Scientist: A phenylalanine in a loop, flanked by a proline and a threonine, sits at the heart of this site on the putative transcriptional regulator ycf27 from Actinomycetota. The binder is a 69-residue miniprotein.

The target sequence is: MSEAPVADTPTVLVVDDEEDLRDIMRRMLERKGYAALTAGDPDEAISVCRDHPGVIDVLVTDLTLPGGKSGGELAGTVIKMRPGTGVVFISGLPKDIAVTKGLVGDDALLVKKPFTADALLEALKRVLRDEAERDDPPPN

The starting binder is: SPEEEREVRDFKRIARELIQAINDEVELDLFFLFYLSYLKTMANKGYAQELHVFVKGLYDKRMAEIKAQ

The predicted pose of the binder on its target:
């Protein structure tokens, strides 16, 4: 039997300054049943968060964004605007290096580039599961 | 250099592992495009052509295997 279906199509906001990578990630997501919104920089991402009429379930953001701003700073802003939004970071850096450089917290969920559609989807499923557990935590 | 040679071996090993795990034509196309776009963003230029040729070979072989299923 399949896992319980998601009642609504999850919506993911993808933030990466590389247009080709952004488009490829959008296509990976849409093919797997996610709705995808995209932004090339933090200002565009904030505008999407302000203007989108529905829920944004997950932010997927590159750690390094134009203008010297970090994906971590963007994630903080997005969470303030939309407190239920989960976060997945993507980076060319391994997680232990990103943590050592202070770019993300030790418990951050990070996917190293280049990645497969399956790796991205596993991260999304993990974040969506964690959100569900906050609302209805398991016994114990 | 010995460091570059190790980096190339690591990239080839990882590319082979990731590509071999893909069982769908569209997913393979998307991964291949992602990999090539990522190679263009790398600062290291000396071996990018070698990696491109190598990954293209892996892609062609894997695509043929998937289509034969």
């Amino acid at each position: 039997m399949s896992e319980a279906p998601v009642a609504d199509t999850p919506t993911v906001l993808v933030v990466d300054d590389e247009e080709d990578l952004r488009d490829i990630m959008r296509r990976m997501l849409e093919r797997k049943g996610y709705a995808a919104l995209t932004a090339g920089d933090p200002d565009e991402a904030i505008s999407v968060c302000r203007d989108h009429p529905g829920v944004i379930d997950v932010l997927v953001t590159d750690l390094t964004l134009p203008g010297g701003k970090s994906g971590g700073e963007l994630a903080g802003t997005v969470i303030k605007m939309r407190p239920g939004t989960g976060v997945v970071f993507i980076s060319g850096l391994p997680k232990d290096i990103a943590v050592t450089k202070g770019l993300v917290g030790d418990d951050a969920l990070l996917v190293k580039k280049p990645f497969t559609a399956d790796a991205l989807l596993e991260a999304l499923k993990r974040v969506l599961r964690d959100e569900a557990e906050r609302d209805d935590p398991p016994p114990n | 250099s010995p460091e570059e040679e190790r980096e190339v071996r690591d990239f080839k090993r990882i590319a082979r592992e990731l590509i071999q795990a893909i069982n769908d034509e569209v997913e393979l196309d998307l991964f291949f495009l992602f990999y090539l776009s990522y190679l263009k963003t790398m600062a290291n230029k000396g071996y990018a052509q070698e990696l491109h040729v190598f990954v293209k070979g892996l892609y062609d072989k894997r695509m043929a295997e998937i289509k034969a299923q």

How do they meet?

Colleague: Every structure and outcome here is a prediction, with no measured affinity behind it. The binder's second helix lies across a hydrophobic surface formed by the target's helical Leu21, Ile24 and Met28 and its loop around Phe115. At one edge, binder Asp24 and Glu27 form salt bridges with a basic patch, target Arg31 and Lys32.

Scientist: What does Tyr38Ile do, in the binder's second helix?

Colleague: It ranks far worse than the start. Tyr38 rests against target Lys113 and Pro114, whereas the isoleucine candidate has no reliable docking arrangement. A short, branched side chain probably cannot cover that loop as a broad ring does.

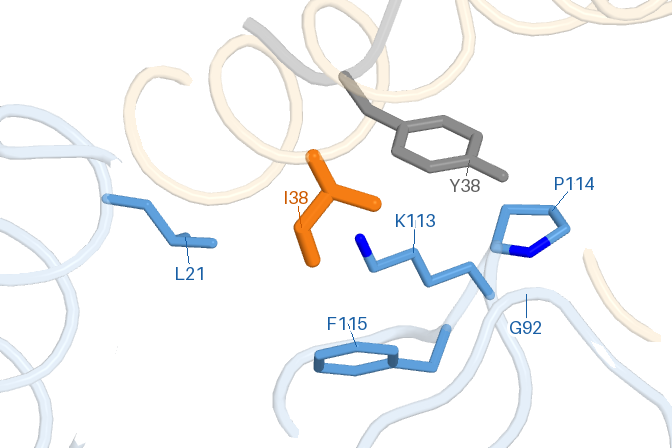
Tyr38Ile is shown with the old side chain gray, the new one orange, and target residues including Lys113 and Pro114 blue. In every panel, a dashed line is a polar contact in that particular model; the text follows the consensus of the predictions, so the two can differ.

Scientist: And Phe34Ile, a turn earlier?

Colleague: Predicted affinity is about unchanged, so the start remains the best design so far. Isoleucine keeps the phenylalanine's contacts with target Lys113, Pro114 and Phe115 but gives up Leu21, Ile24 and Met28. Binder Val26 picks up the latter two, which may compensate.

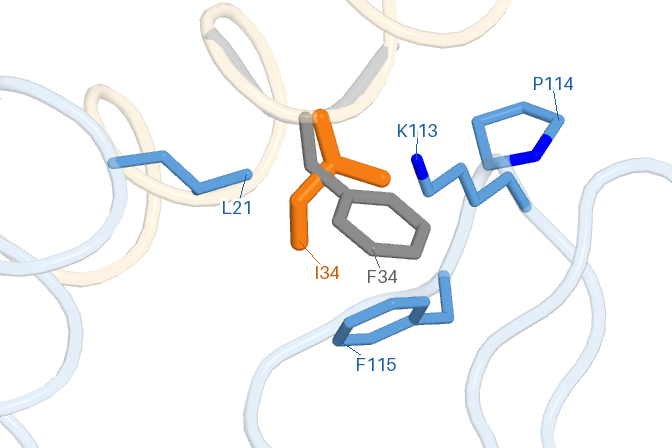
Phe34Ile is shown near target Leu21 and Lys113 to Phe115, with the old binder laid onto the new pose.

Scientist: How does Leu30Trp fare, in the same helix?

Colleague: It is inferior to the start by the score. Leucine touches target Ile24, Arg27 and Met28. Tryptophan reaches further, to Met25, Ala117 and Leu120 among others, and hydrogen bonds to the Phe115 backbone. But the binder shifts, and its Glu27 loses target Lys32 while its Phe31 leaves Phe115. Accommodating the large ring may cost more than it gains.

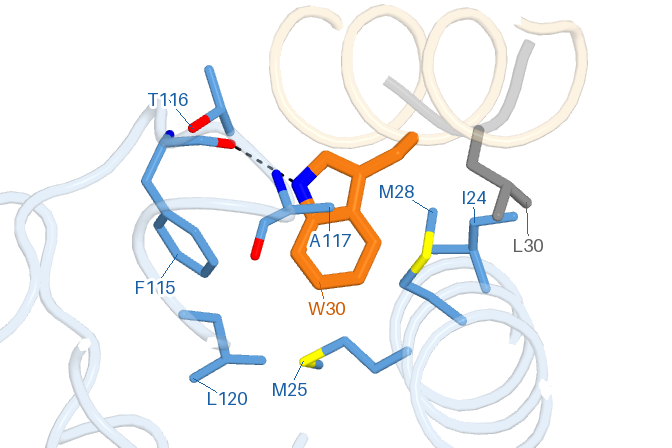
Leu30Trp is shown among target residues including Ile24, Met28, Phe115 and Leu120.

Scientist: Back at binder position 38, what about Tyr38Gln?

Colleague: That is expected to hurt. The tyrosine's packing against target Lys113 and Pro114 gives way to an uncertain placement of the binder. With both a polar and an aliphatic replacement falling short, the aromatic ring seems to matter.

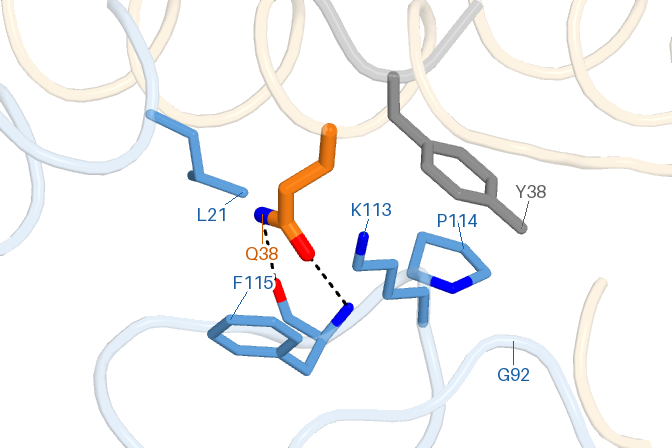
Tyr38Gln is shown beside target Gly92, Lys113 and Pro114.

Scientist: What happens next door with Ser37Arg?

Colleague: Predicted affinity decreases sharply. The serine sits against target Leu21, and the arginine candidate cannot be placed with confidence. There may be too little room for a long, charged side chain.

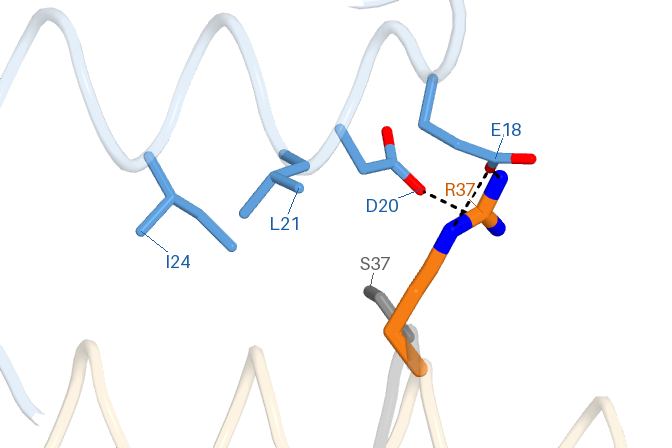
Ser37Arg is shown with target Glu18, Asp20, Leu21 and Ile24.

Scientist: And Asp24Gln, in the loop before the binder's second helix?

Colleague: It ranks far below the start. Aspartate forms a salt bridge with target Arg31, which neutral glutamine cannot do, and no dependable pose emerges. That suggests the charge pair helps anchor this edge.

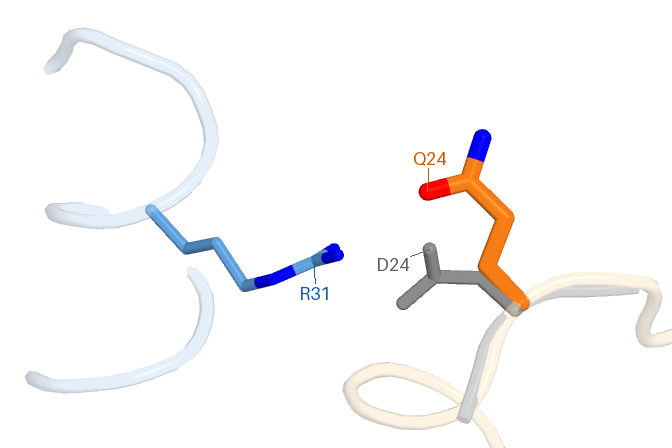
Asp24Gln is shown near target Arg31, with the variant laid onto the earlier design's pose.

Scientist: What about Thr41Tyr, further along the second helix?

Colleague: It ranks about level, and threonine stays. Threonine only grazes target Glu18, while tyrosine hydrogen bonds to Asp62 and leans on Lys113. The binder also adopts a different pose, so these contacts are not simply additions to the old interface.

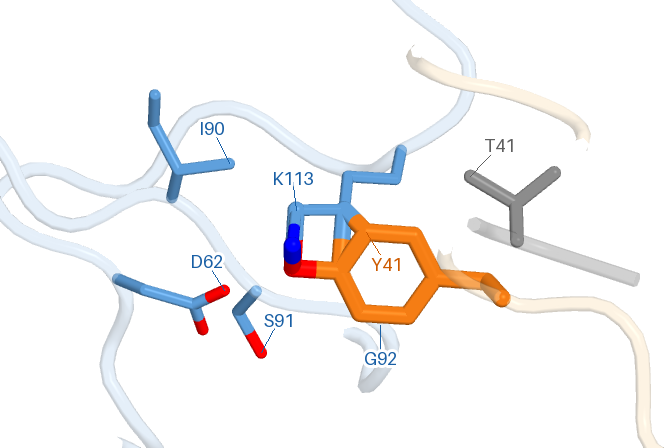
Thr41Tyr is shown near target Asp62 and Lys113, with the old binder laid onto the new pose.

Scientist: How does Tyr35Glu compare, in the middle of that helix?

Colleague: It is expected to reduce affinity. Tyrosine lies against target Pro114, but glutamate only skims the loop. The pose shifts, and binder Phe31 loses target Phe115 and Thr116. A carboxylate is probably a poor partner for proline's nonpolar ring.

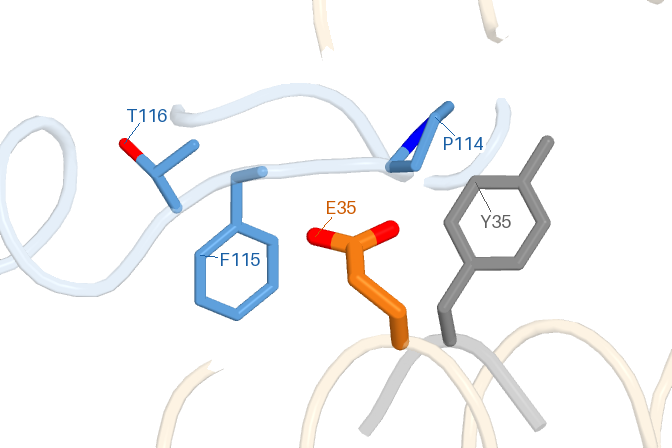
Tyr35Glu is shown beside target Pro114, Phe115 and Thr116.

Scientist: What does Leu18Ala do, in the binder's first helix?

Colleague: Predicted affinity increases greatly, making this the best design so far, and Ala18 is carried forward. Leucine presses on target Thr116, which alanine scarcely reaches. Elsewhere, binder Val26 gains target Arg27 and Met28, and binder Glu27 gains Ala117, although binder Leu30 and Phe34 lose some packing. Removing bulk may let the second helix settle more comfortably.

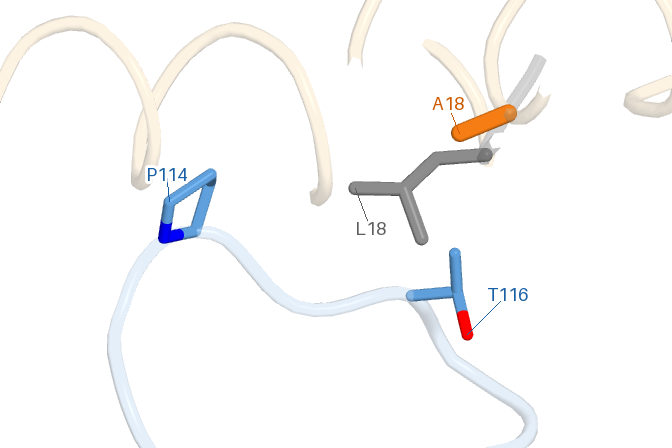
Leu18Ala is shown with target Pro114 and Thr116.

Scientist: On that background, what about Tyr35Gln in the second helix?

Colleague: It ranks far worse. Glutamine still touches target Pro114, as tyrosine does, but the binder shifts and the contacts just gained by its Val26 and Glu27 disappear. Together with the glutamate result, this suggests the ring helps set the binder's position.

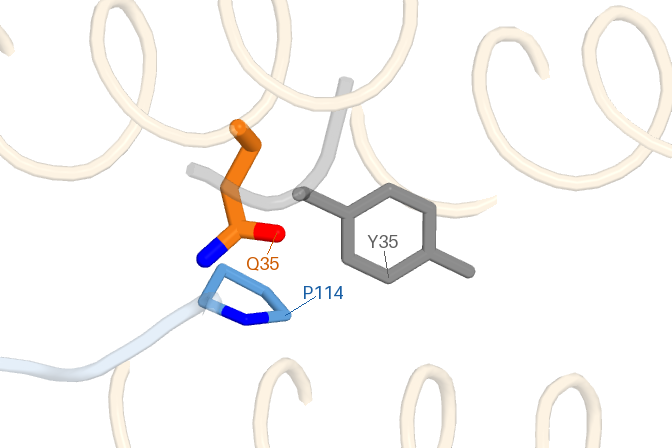
Tyr35Gln is shown next to target Pro114.

Scientist: And Asp29Val, earlier in that helix?

Colleague: It is comparable by the score and is not kept. Both side chains touch target Ile24, and binder Leu33 gains a contact with Leu21. This position appears to accept either an acidic or a nonpolar residue.

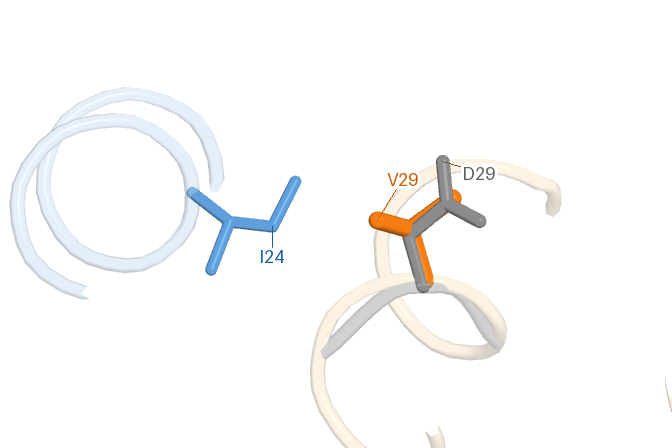
Asp29Val is shown next to target Ile24.

Scientist: What comes of Glu27Ile, near the beginning of the helix?

Colleague: The substitution is expected to hurt badly. Glutamate pairs with target Lys32 and touches Ala117, though it also lies near the like-charged Asp118. With isoleucine, the binder's placement becomes uncertain. The salt bridge probably outweighs any repulsion.

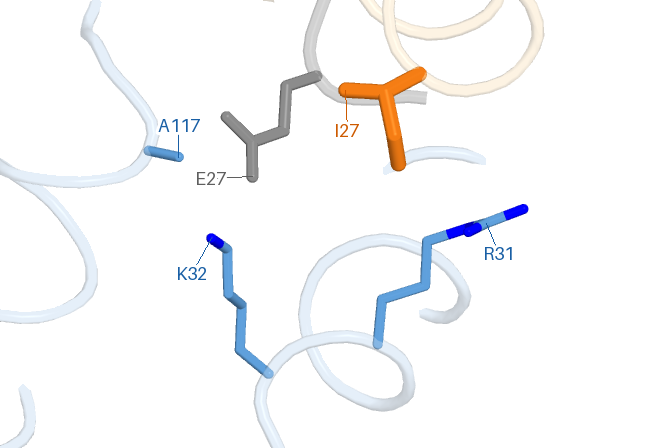
Glu27Ile is shown with target Arg31, Lys32 and Ala117.

Scientist: Returning to binder position 34, how does Phe34Met do?

Colleague: It is far inferior by the score. In the best design so far, phenylalanine contacts target Leu21, Met25, Lys113 and Phe115. Methionine trades Met25 for Pro114, and binder Leu30 loses target Phe115. Other contacts form, however, and these changes do not readily explain so large a drop.

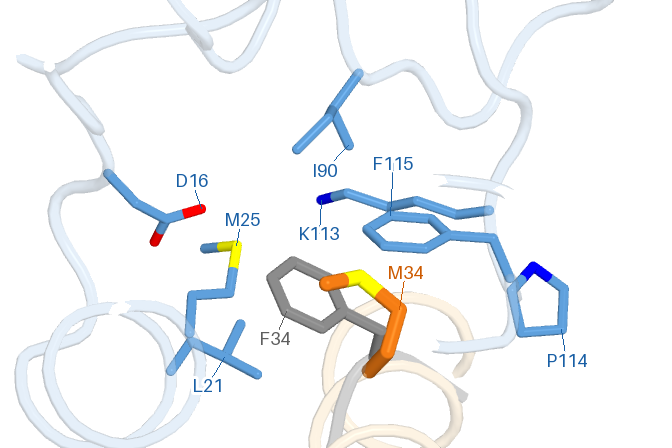
Phe34Met is shown among target residues including Leu21, Met25, Pro114 and Phe115.

Scientist: And Leu33Met, immediately before it?

Colleague: Predicted affinity decreases steeply. Leucine nestles against target Ile24, while the methionine candidate yields no trustworthy pose. Both are hydrophobic, so leucine's branched shape and lower flexibility may be what count.

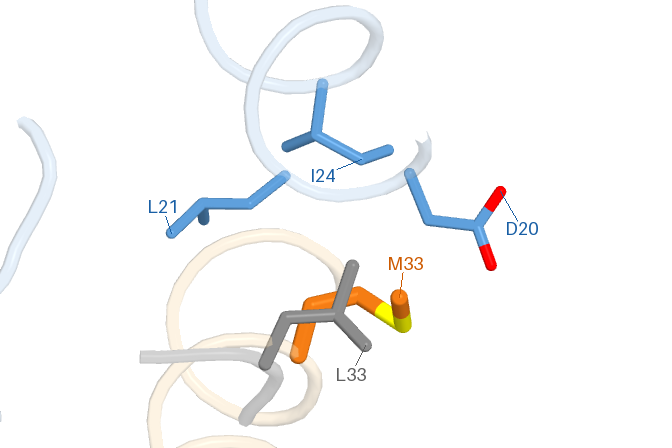
Leu33Met is shown with target Asp20, Leu21 and Ile24.

Scientist: What about Ser37Thr, a turn further on?

Colleague: It is expected to reduce affinity greatly. In the best design so far, serine hydrogen bonds to target Lys113. Threonine loses that bond and rests against Leu21 instead. Since arginine also fares poorly, this position seems to have little tolerance for extra bulk, even a methyl group.

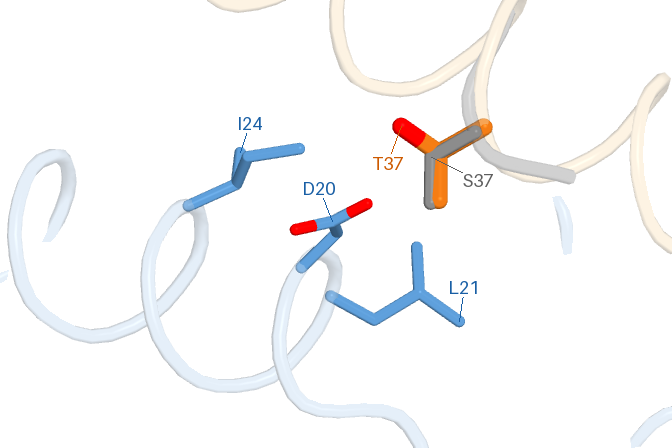
Ser37Thr is shown near target Asp20, Leu21 and Ile24, with the old binder laid onto the new pose.

Scientist: How does Ala18Arg fare, back in the first helix?

Colleague: It ranks far worse. Alanine just brushes target Thr116, and arginine finds no lasting partner. The binder shifts, separating its Val26 from target Arg27 and Met28, and its Glu27 from Ala117. The leucine version lacks those contacts too, which supports a preference for a small side chain here.

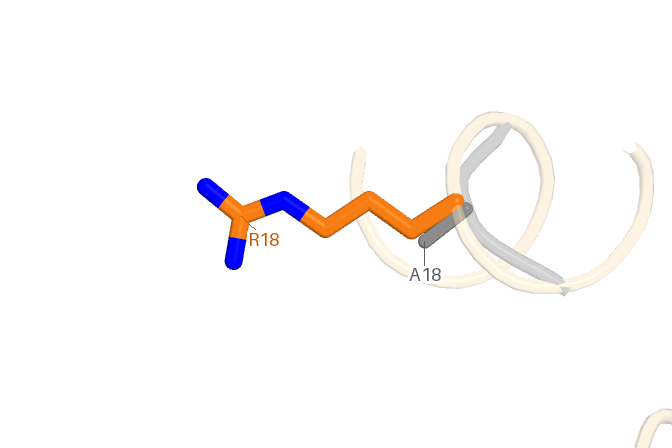
Ala18Arg is shown with the old binder laid onto the new pose and no target residue close enough to draw.

Scientist: And Phe34Ser, in the second helix?

Colleague: It is expected to enhance affinity greatly and becomes the best design so far. Serine gives up the ring's contacts with target Leu21, Met25 and Lys113, but stays against Phe115 and hydrogen bonds to its backbone. Binder Ser37 gains a hydrogen bond to target Glu18, and binder Val26 reaches Ile24. Those gains also appear with methionine, so the likelier explanation is serine's small size and its bond to the loop, where backbone groups can be free to take a partner.

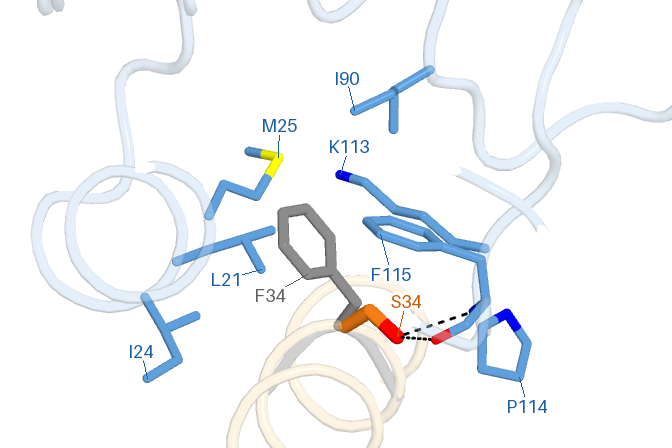
Phe34Ser is shown among target residues including Leu21, Met25, Lys113 and Phe115.

Scientist: Which candidate is best overall?

Colleague: The one carrying Leu18Ala and Phe34Ser. It ranks far better than the start, and its interface is predicted with confidence.

Its sequence is: SPEEEREVRDFKRIAREAIQAINDEVELDLFFLSYLSYLKTMANKGYAQELHVFVKGLYDKRMAEIKAQ

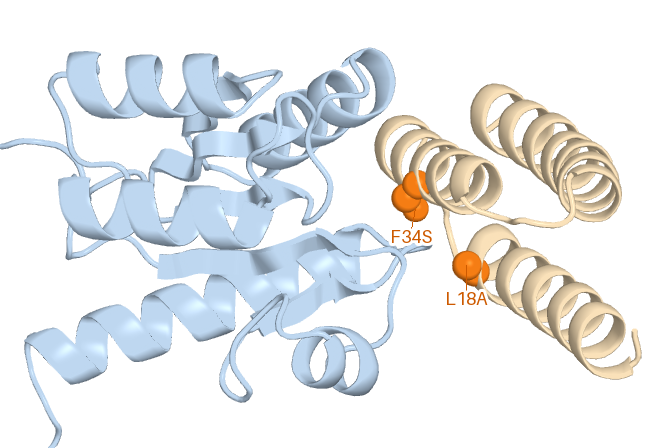
The whole final complex is shown with the target pale blue, the binder pale orange, and the Leu18Ala and Phe34Ser side chains as orange spheres.

Scientist: So what does this target want from a binder?

Colleague: The predictions favor a helix with acidic residues at one end, binder Asp24 and Glu27, facing target Arg31 and Lys32. Moderately sized nonpolar side chains, binder Val26, Leu30 and Leu33, cover the surface around target Ile24 and Met28. The rings of binder Phe31, Tyr35 and Tyr38 lie along the target loop from Lys113 to Thr116. Among them, small hydroxyl side chains are favored: binder Ser34 for the Phe115 backbone, and Ser37 for target Lys113 and Glu18, the latter also pairing with binder Lys40. Binder position 18 does best small, while 29 and 41 show some tolerance.

The predictions argue against neutralizing Asp24 or Glu27, replacing Tyr35 or Tyr38, adding bulk at 18, 30 or 37, or putting methionine at 33 or 34. On this surface they favor side chains that fit and let the helix settle, even when a larger one would touch more of the target.